# Nanobody substitutions against a Rhizobiaceae plasmid stabilization protein

Target, a plasmid stabilization protein from Rhizobiaceae: MPVYRLEYHPRAEQDLVDIHKFIEDYSGKITADRKLAEIEAATYRLADLPKIGSIRDDLRPRLRAIPAAEKAVICFTVDDETRTVFIICVGYAGSNWERQIKGRK

Starting nanobody, numbered sequentially: QWQLVESGGGLVQAGGSLRLSCTASGFLLSLRPTGWYRQTAGNEREWVAFIKPLGETKYADSVKGRFTISRDNAKNTVYLQMNSLKPEDTAVYYCAADVVRYGEDIIYWGQGTPVTVSS

A model of the two together, with the target as the first chain:
Amino acid sequence: MPVYRLEYHPRAEQDLVDIHKFIEDYSGKITADRKLAEIEAATYRLADLPKIGSIRDDLRPRLRAIPAAEKAVICFTVDDETRTVFIICVGYAGSNWERQIKGRK
Amino acid sequence: QWQLVESGGGLVQAGGSLRLSCTASGFLLSLRPTGWYRQTAGNEREWVAFIKPLGETKYADSVKGRFTISRDNAKNTVYLQMNSLKPEDTAVYYCAADVVRYGEDIIYWGQGTPVTVSS
């Protein structure tokens, strides 16, 4: 079974950097490193299981969302023709991620 | 601007060691396979080692047991520890990241760092 490729929106890569900093400031480096690793692992699993999660067409056509690391939400779309999961946004702990997803192209 | 910058190359005696570094800016190395290639004059670029997002490592047969790839996610840096160096390891070493952009596989390359192993 071929796996899906993962493509990350540049702003989603920045989301991960920002989340790491936020957790580090609040809970320390060890916790931040662990939580970021959990979030990243959840994104890697989408290559094998791309069509899981909640449908959020209210925010963006074909958008899917899954929880990760207790307080994170990974937002993505799936393109079956190119076999690609496009990671658009990662939100954490009460961030305005729903507003952020609407502003991303 | 997305960039990969290598450092750590140089001249070393056979049997010696070097540690190469590659730091990314503009993107995270932890999100894709990242690794090292090397090239001697007049030859095709040869794969050396990869580290995958979840930490699995793979090595070319010619370097197994001598080279170790690792990644420090906090520094957005991948390393190649090269031990027991031989003259045949002399090459320009390139950092590479396997990125998907616009639905296509693209390899981002660094500028290369030359390594010379003398007898």

All structures and binding effects here are computed predictions, not measurements.

## 1. Ser30→Arg/Leu31→Phe

In the binder's CDR1, Ser30 hydrogen-bonds to target Glu40, and Leu31 rests against target Tyr8, Glu13, Leu16 and Glu40. Verdict: a large predicted loss. The variant has no reliable docking position, so contacts cannot explain the result. The starting design remains the template.

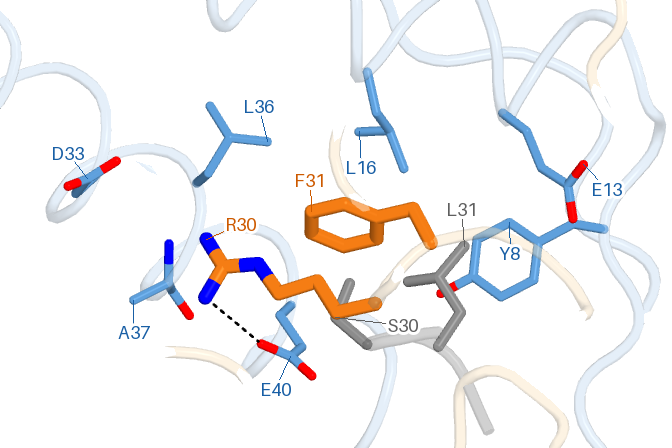
Ser30→Arg/Leu31→Phe, with old side chains gray, new ones orange, and target residues including Tyr8 and Glu40 blue. Throughout, dashed lines are the polar contacts of just the one model drawn; the text goes by what most predictions agree on, which may be fewer bonds.

## 2. Leu31→Ile

Leu31, whose contacts include target Leu16, changes alone. In the presence of isoleucine, predicted binding appears diminished. Ile31 keeps the other contacts but misses Leu16, suggesting that a side chain branched near the backbone fits this patch less well.

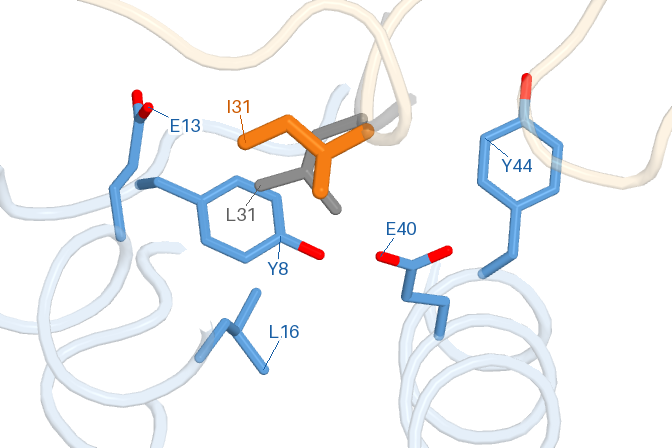
Leu31→Ile beside target Tyr8, Glu13, Leu16 and Glu40.

## 3. Ser30→Glu/Arg32→Tyr

Ser30 bonds to target Glu40, while Arg32 forms a salt bridge with target Glu13. Binding-wise, the variant is predicted to be severely impaired, and its placement is uncertain. Charge repulsion near Glu40 and removal of the salt bridge are both plausible causes.

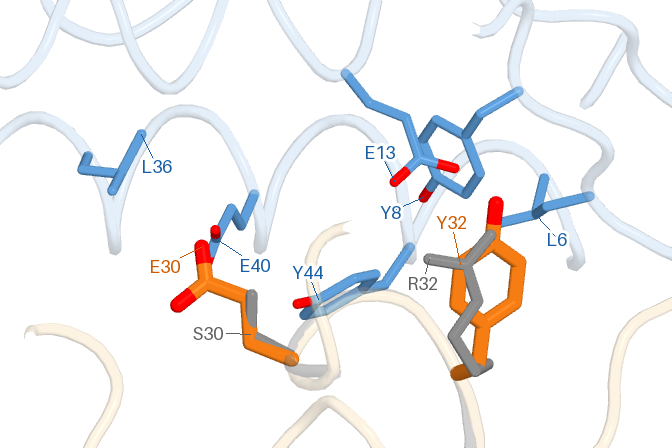
Ser30→Glu/Arg32→Tyr overlaid on the template's pose, near target Glu13 and Glu40.

## 4. Val100→Thr/Tyr102→Arg

In CDR3, Val100 lies against the target strand at Arg5, Leu6 and Glu7, and Tyr102 makes a backbone hydrogen bond to Glu7. Verdict: a large computed loss. No dependable complex emerges. A polar threonine may disturb packing on the strand, but its effect cannot be separated from the arginine's.

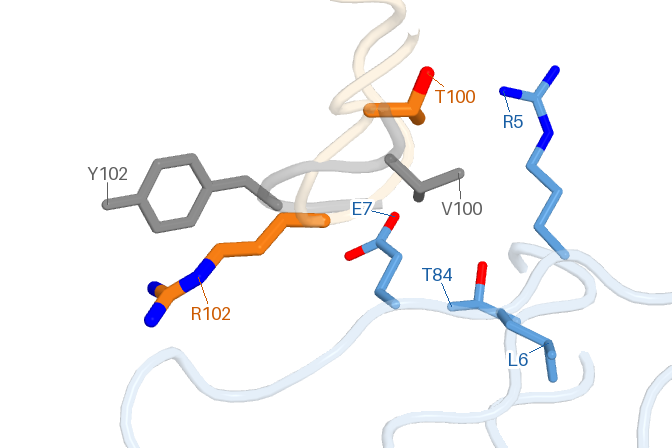
Val100→Thr/Tyr102→Arg beside target Arg5, Leu6 and Glu7.

## 5. Leu31→Phe

Leu31 sits among target Tyr8, Glu13, Leu16 and Glu40. With phenylalanine there, modelled binding appears essentially unaffected, and the template keeps leucine. The ring leaves Glu13 and reaches target Leu36 and Ile39. Hydrogen bonds shift too: new backbone bonds form to target Tyr44 and Glu40, while binder Leu28 and Ser30 lose theirs. Gains and losses may cancel.

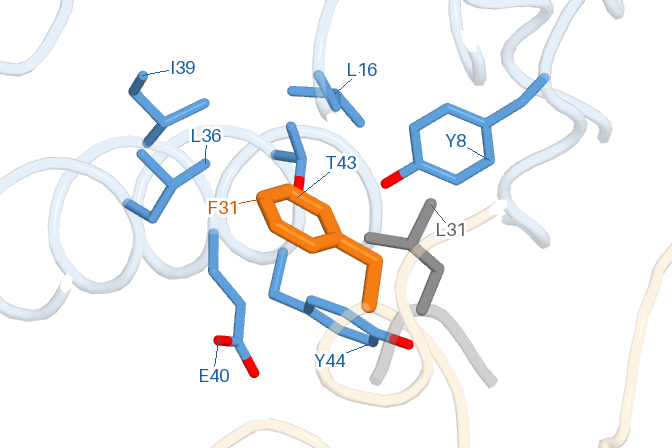
Leu31→Phe among target Tyr8, Leu16, Leu36 and Ile39.

## 6. Ser30→Arg/Asp98→Asn

Ser30 hydrogen-bonds to target Glu40, whereas Asp98 has no lasting contact with the target. Binding-wise, the variant is predicted to be improved, and it becomes the template. Arg30 forms a salt bridge with Glu40, which binder Leu54 now also touches. The charge pairing probably helps, although Asn98 may contribute indirectly.

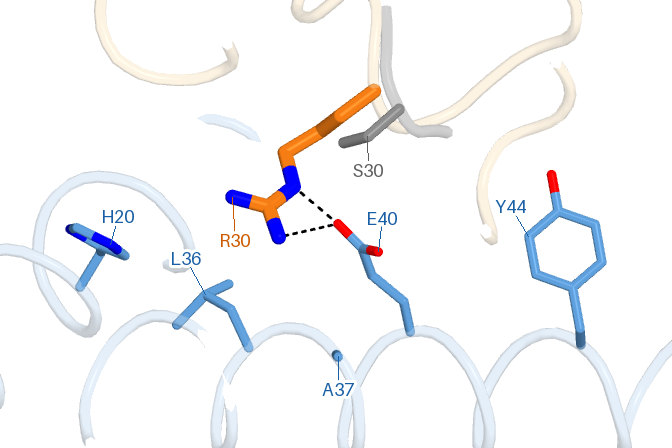
Ser30→Arg near target Leu36, Ala37 and Glu40.

## 7. Asn98→Asp/Tyr102→Arg

Asn98 has no regular target partner, and Tyr102 bonds through its backbone to target Glu7. Verdict: a predicted loss. Arg102 preserves that bond and Asp98 gains no partner, so the contacts leave the decline unexplained.

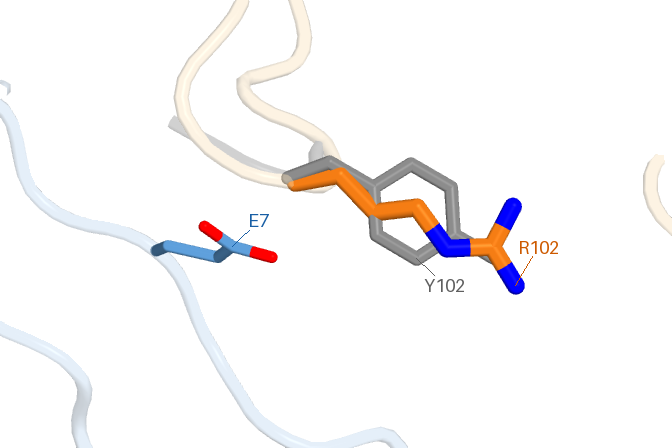
Tyr102→Arg beside target Glu7.

## 8. Leu31→Phe

In the current template, Leu31 touches target Tyr8, Glu13, Leu16 and Glu40, with a backbone hydrogen bond to Tyr44. In the presence of phenylalanine, computed binding appears enhanced, and the substitution is carried forward. Phe31 gives up Glu13 and the Tyr44 bond but reaches target Leu36 and Ile39, while binder Arg30 adds a salt bridge to target Asp33.

That bridge, unavailable to serine, may explain the contrast with variant 5. This sequence also differs from variant 1 only by Asn98, which points to an indirect role for that residue.

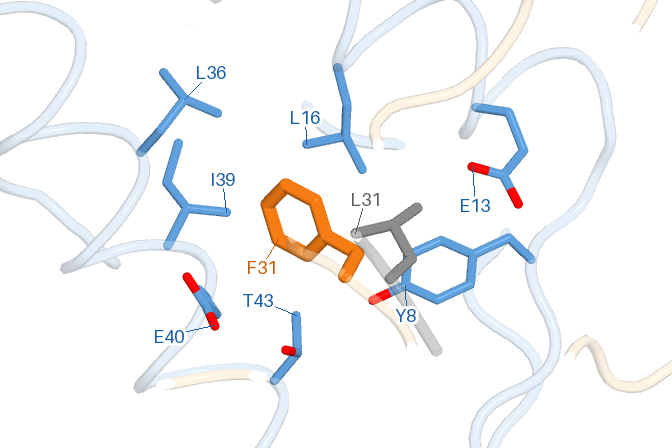
Leu31→Phe with target Tyr8, Leu16, Leu36 and Ile39.

## 9. Phe31→Arg/Val100→Leu

Phe31 occupies the hydrophobic patch around target Leu16 and Ile39, and Val100 meets the target strand. Binding-wise, the variant is heavily impaired in the prediction, with no trustworthy pose. Burying a charge in the patch is probably costly, and leucine may also crowd the strand.

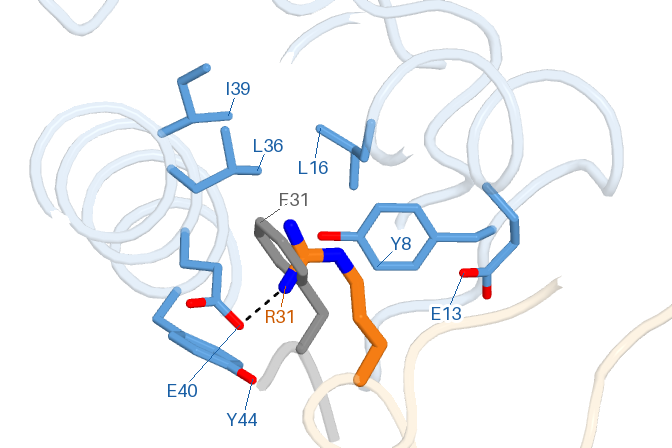
Phe31→Arg among target Tyr8, Leu16, Leu36 and Ile39.

## 10. Arg30→Tyr

Arg30 pairs with target Asp33 and Glu40 and lies along Leu36 and Ala37. Verdict: a large predicted loss. Tyr30 touches Leu36 and Glu40 but cannot form salt bridges. Binder Arg71 picks up Glu40, apparently without making up for the missing charge.

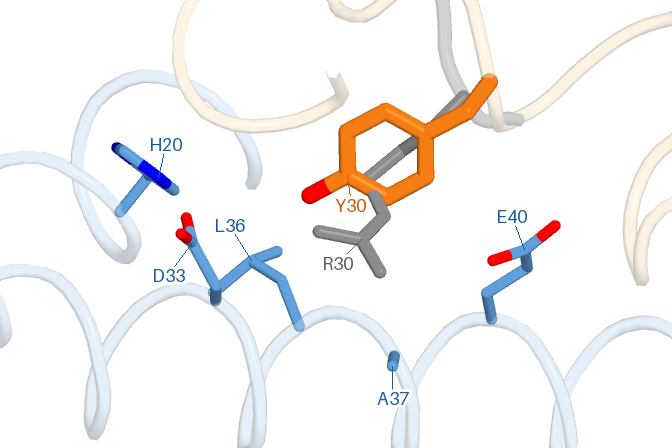
Arg30→Tyr near target Asp33, Leu36 and Glu40.

## 11. Val100→Asn

Val100 rests on target Arg5, Leu6 and Glu7. In the presence of asparagine, modelled binding appears sharply diminished, and the binder cannot be placed reliably. This single substitution suggests that the strand prefers a compact, nonpolar neighbour, consistent with variants 4 and 9.

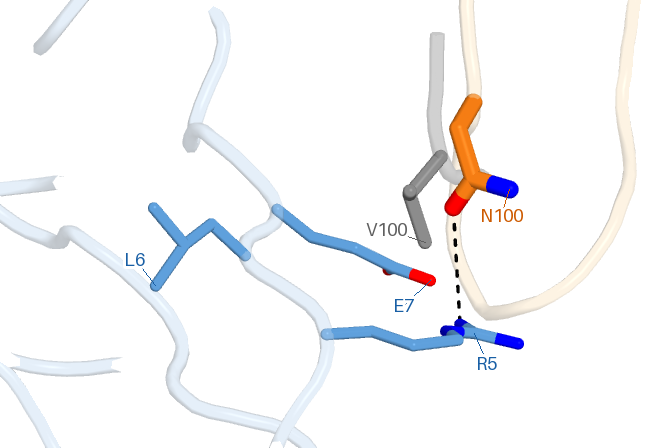
Val100→Asn beside target Arg5, Leu6 and Glu7.

## 12. Gly103→Arg/Glu104→Tyr

The Gly103 backbone hydrogen-bonds to target Arg5 and Glu7, while Glu104 only grazes Arg5. Binding-wise, the variant is predicted to be greatly impaired. Its pose is unresolved. Either bulky side chain might distort the loop, and arginine might also repel target Arg5.

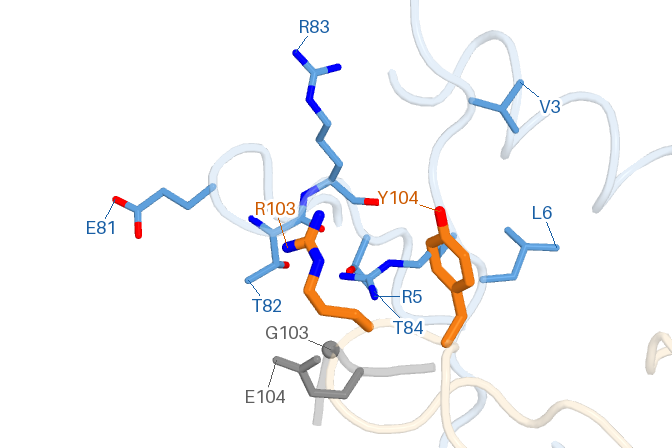
Gly103→Arg/Glu104→Tyr overlaid on the template's pose, near target Arg5, Thr82 and Thr84.

## 13. Gly103→Met

Gly103, bonded to target Arg5 and Glu7, now changes alone. Verdict: a large computed loss, with no convincing bound arrangement. The loop may need glycine's small size or backbone freedom to lie against the strand.

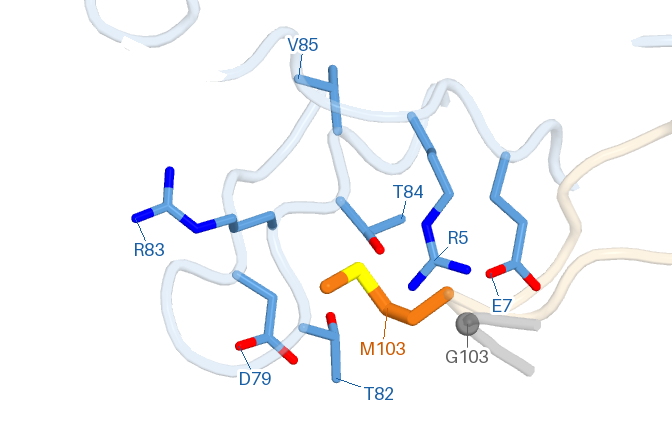
Gly103→Met overlaid on the template's pose, near target Arg5, Glu7 and Thr84.

## 14. Glu104→Lys

Glu104 makes only glancing contact with target Arg5. In the presence of lysine, predicted binding appears enhanced, and this variant becomes the template. Lys104 is equally peripheral, so direct contacts do not explain the gain. Longer-range attraction to acidic target residues is one possibility.

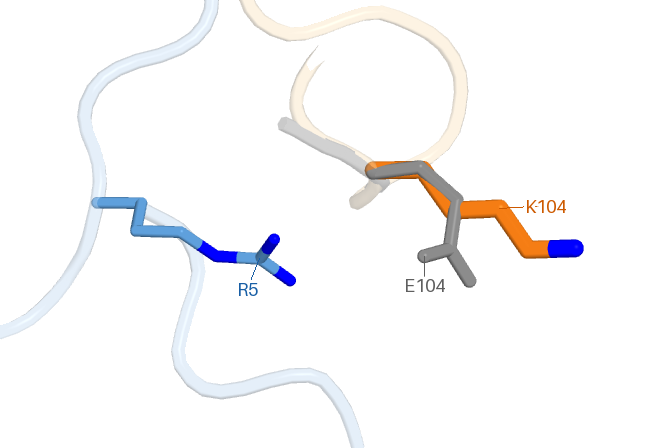
Glu104→Lys beside target Arg5.

## 15. Ile106→Thr

Ile106, in CDR3, has no persistent contact with the target. Binding-wise, the variant is predicted to be about unchanged. Thr106 likewise finds no partner, which probably explains the tolerance. The template keeps isoleucine.

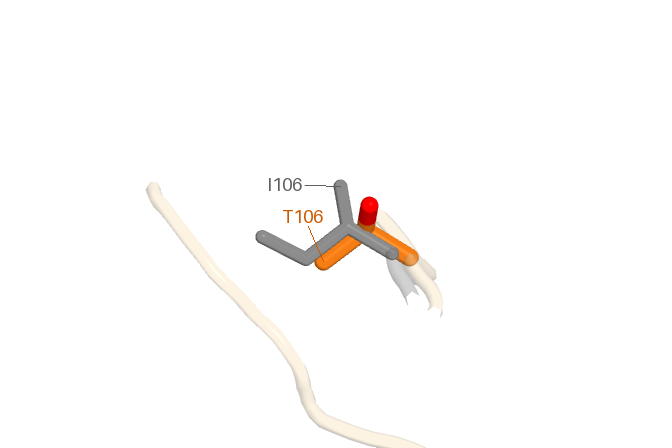
Ile106→Thr, with no target residue close enough to draw.

## 16. Phe31→Leu

Phe31 contacts target Tyr8, Leu16, Leu36, Ile39 and Glu40. Verdict on the reversion: a predicted loss. Leucine regains target Glu13 but loses Leu36, Ile39 and Glu40, supporting the idea that the ring's reach matters in this template.

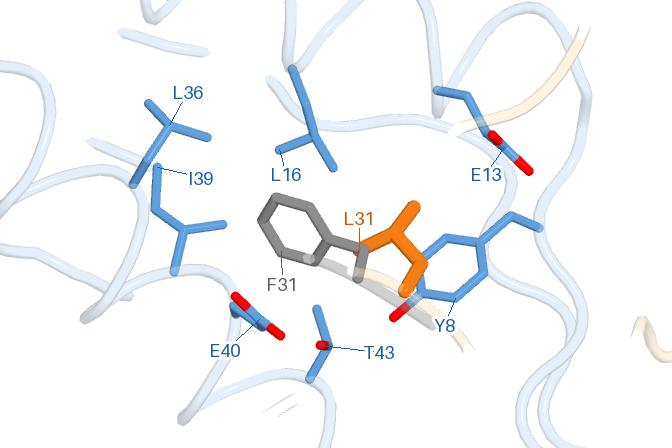
Phe31→Leu among target Tyr8, Glu13, Leu36 and Ile39.

## 17. Arg30→Phe

Arg30 bridges target Asp33 and Glu40. In the presence of phenylalanine, computed binding appears greatly diminished. Phe30 retains only a contact with target Leu36, and binder Asn73 loses its hydrogen bond to Asp33. As with tyrosine, aromatic packing seems a poor replacement for charge pairing.

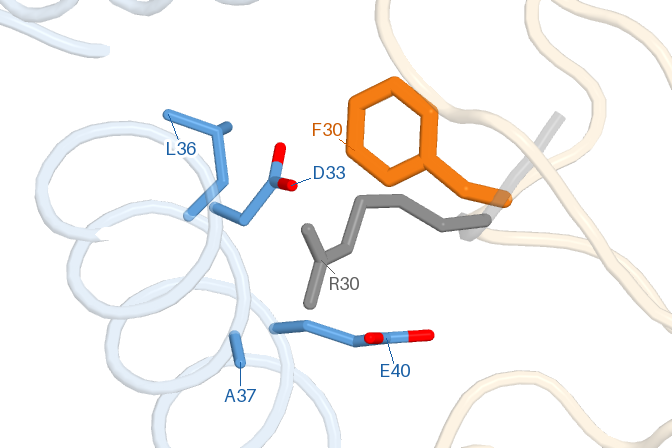
Arg30→Phe near target Asp33, Leu36 and Glu40.

## 18. Gly103→Glu

Gly103 holds target Arg5 and Glu7 through backbone hydrogen bonds. Binding-wise, the variant is expected to be severely impaired, and no clear pose emerges. Repulsion from Glu7 could contribute, but the result with uncharged methionine suggests that losing glycine is enough.

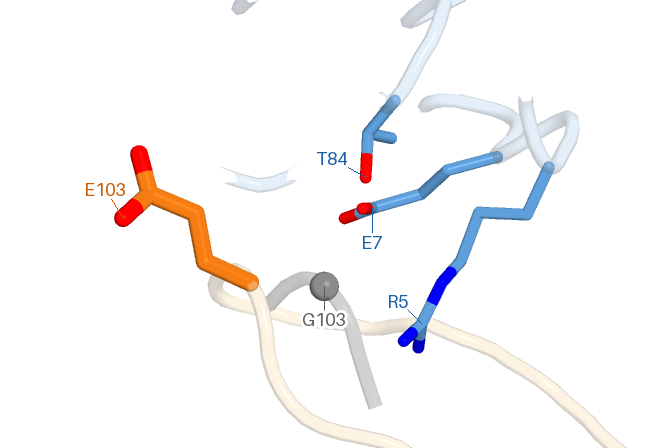
Gly103→Glu beside target Arg5, Glu7 and Thr84.

## 19. Gly103→Trp

The same glycine, bonded to target Arg5 and Glu7, gives way to the largest side chain. Verdict: a large predicted loss. Trp103 keeps the backbone bonds and adds packing against target Thr82 and Thr84, so the contacts do not account for the outcome. Loop strain or crowding would fit every replacement tried here.

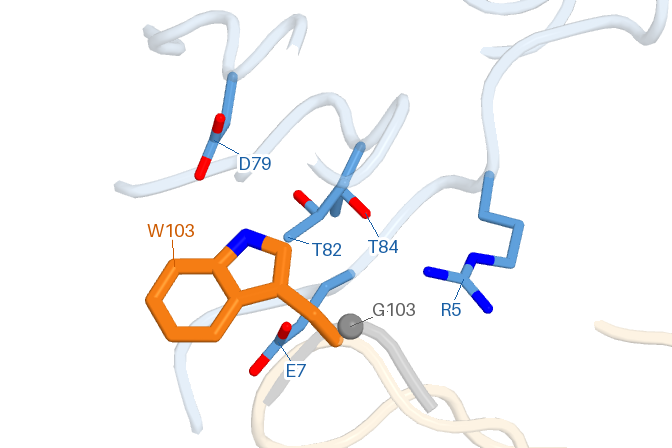
Gly103→Trp with target Arg5, Glu7, Thr82 and Thr84.

## Final design

The best design is variant 14, which carries Ser30→Arg/Leu31→Phe/Asp98→Asn/Glu104→Lys. It is predicted to bind far better than the start, with a confidently modelled interface.

Final sequence: QWQLVESGGGLVQAGGSLRLSCTASGFLLRFRPTGWYRQTAGNEREWVAFIKPLGETKYADSVKGRFTISRDNAKNTVYLQMNSLKPEDTAVYYCAANVVRYGKDIIYWGQGTPVTVSS

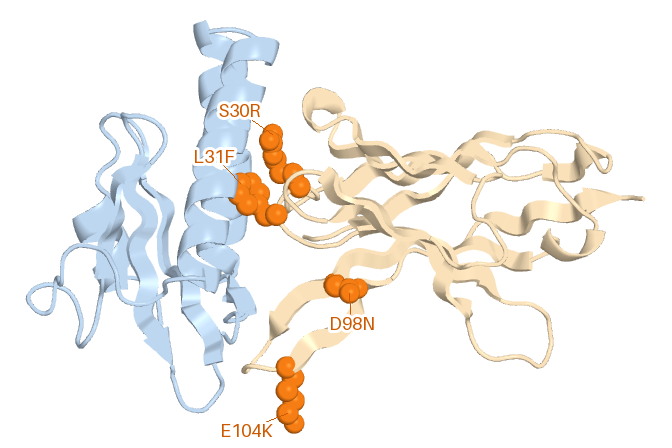
The final complex, with the target pale blue, the binder pale orange, and side chains that differ from the start as orange spheres.

## What the target wants from a binder

Against the target helices, the predictions favor a long, positive side chain at binder position 30, where arginine spans target Asp33 and Glu40. Beside it they favor a large hydrophobic residue, Phe31, reaching target Tyr8, Leu16, Leu36 and Ile39. This pair fares well with binder Asn98 and poorly with Asp98. Binder Arg32 pairs with target Glu13, and binder Leu28, Pro53 and Leu54 add packing, though none is tested alone.

Along the target strand from Arg5 to Tyr8, the predictions favor compact, nonpolar Val100 and flexible Gly103 in a CDR3 held by backbone hydrogen bonds. Binder Asp105 pairs with target Arg5, and lysine is preferred to glutamate at peripheral binder position 104.

In the binder, the predictions argue against aromatics at 30, isoleucine and probably charge at 31, polar side chains at 100, and replacing Gly103, even when the replacement adds contacts.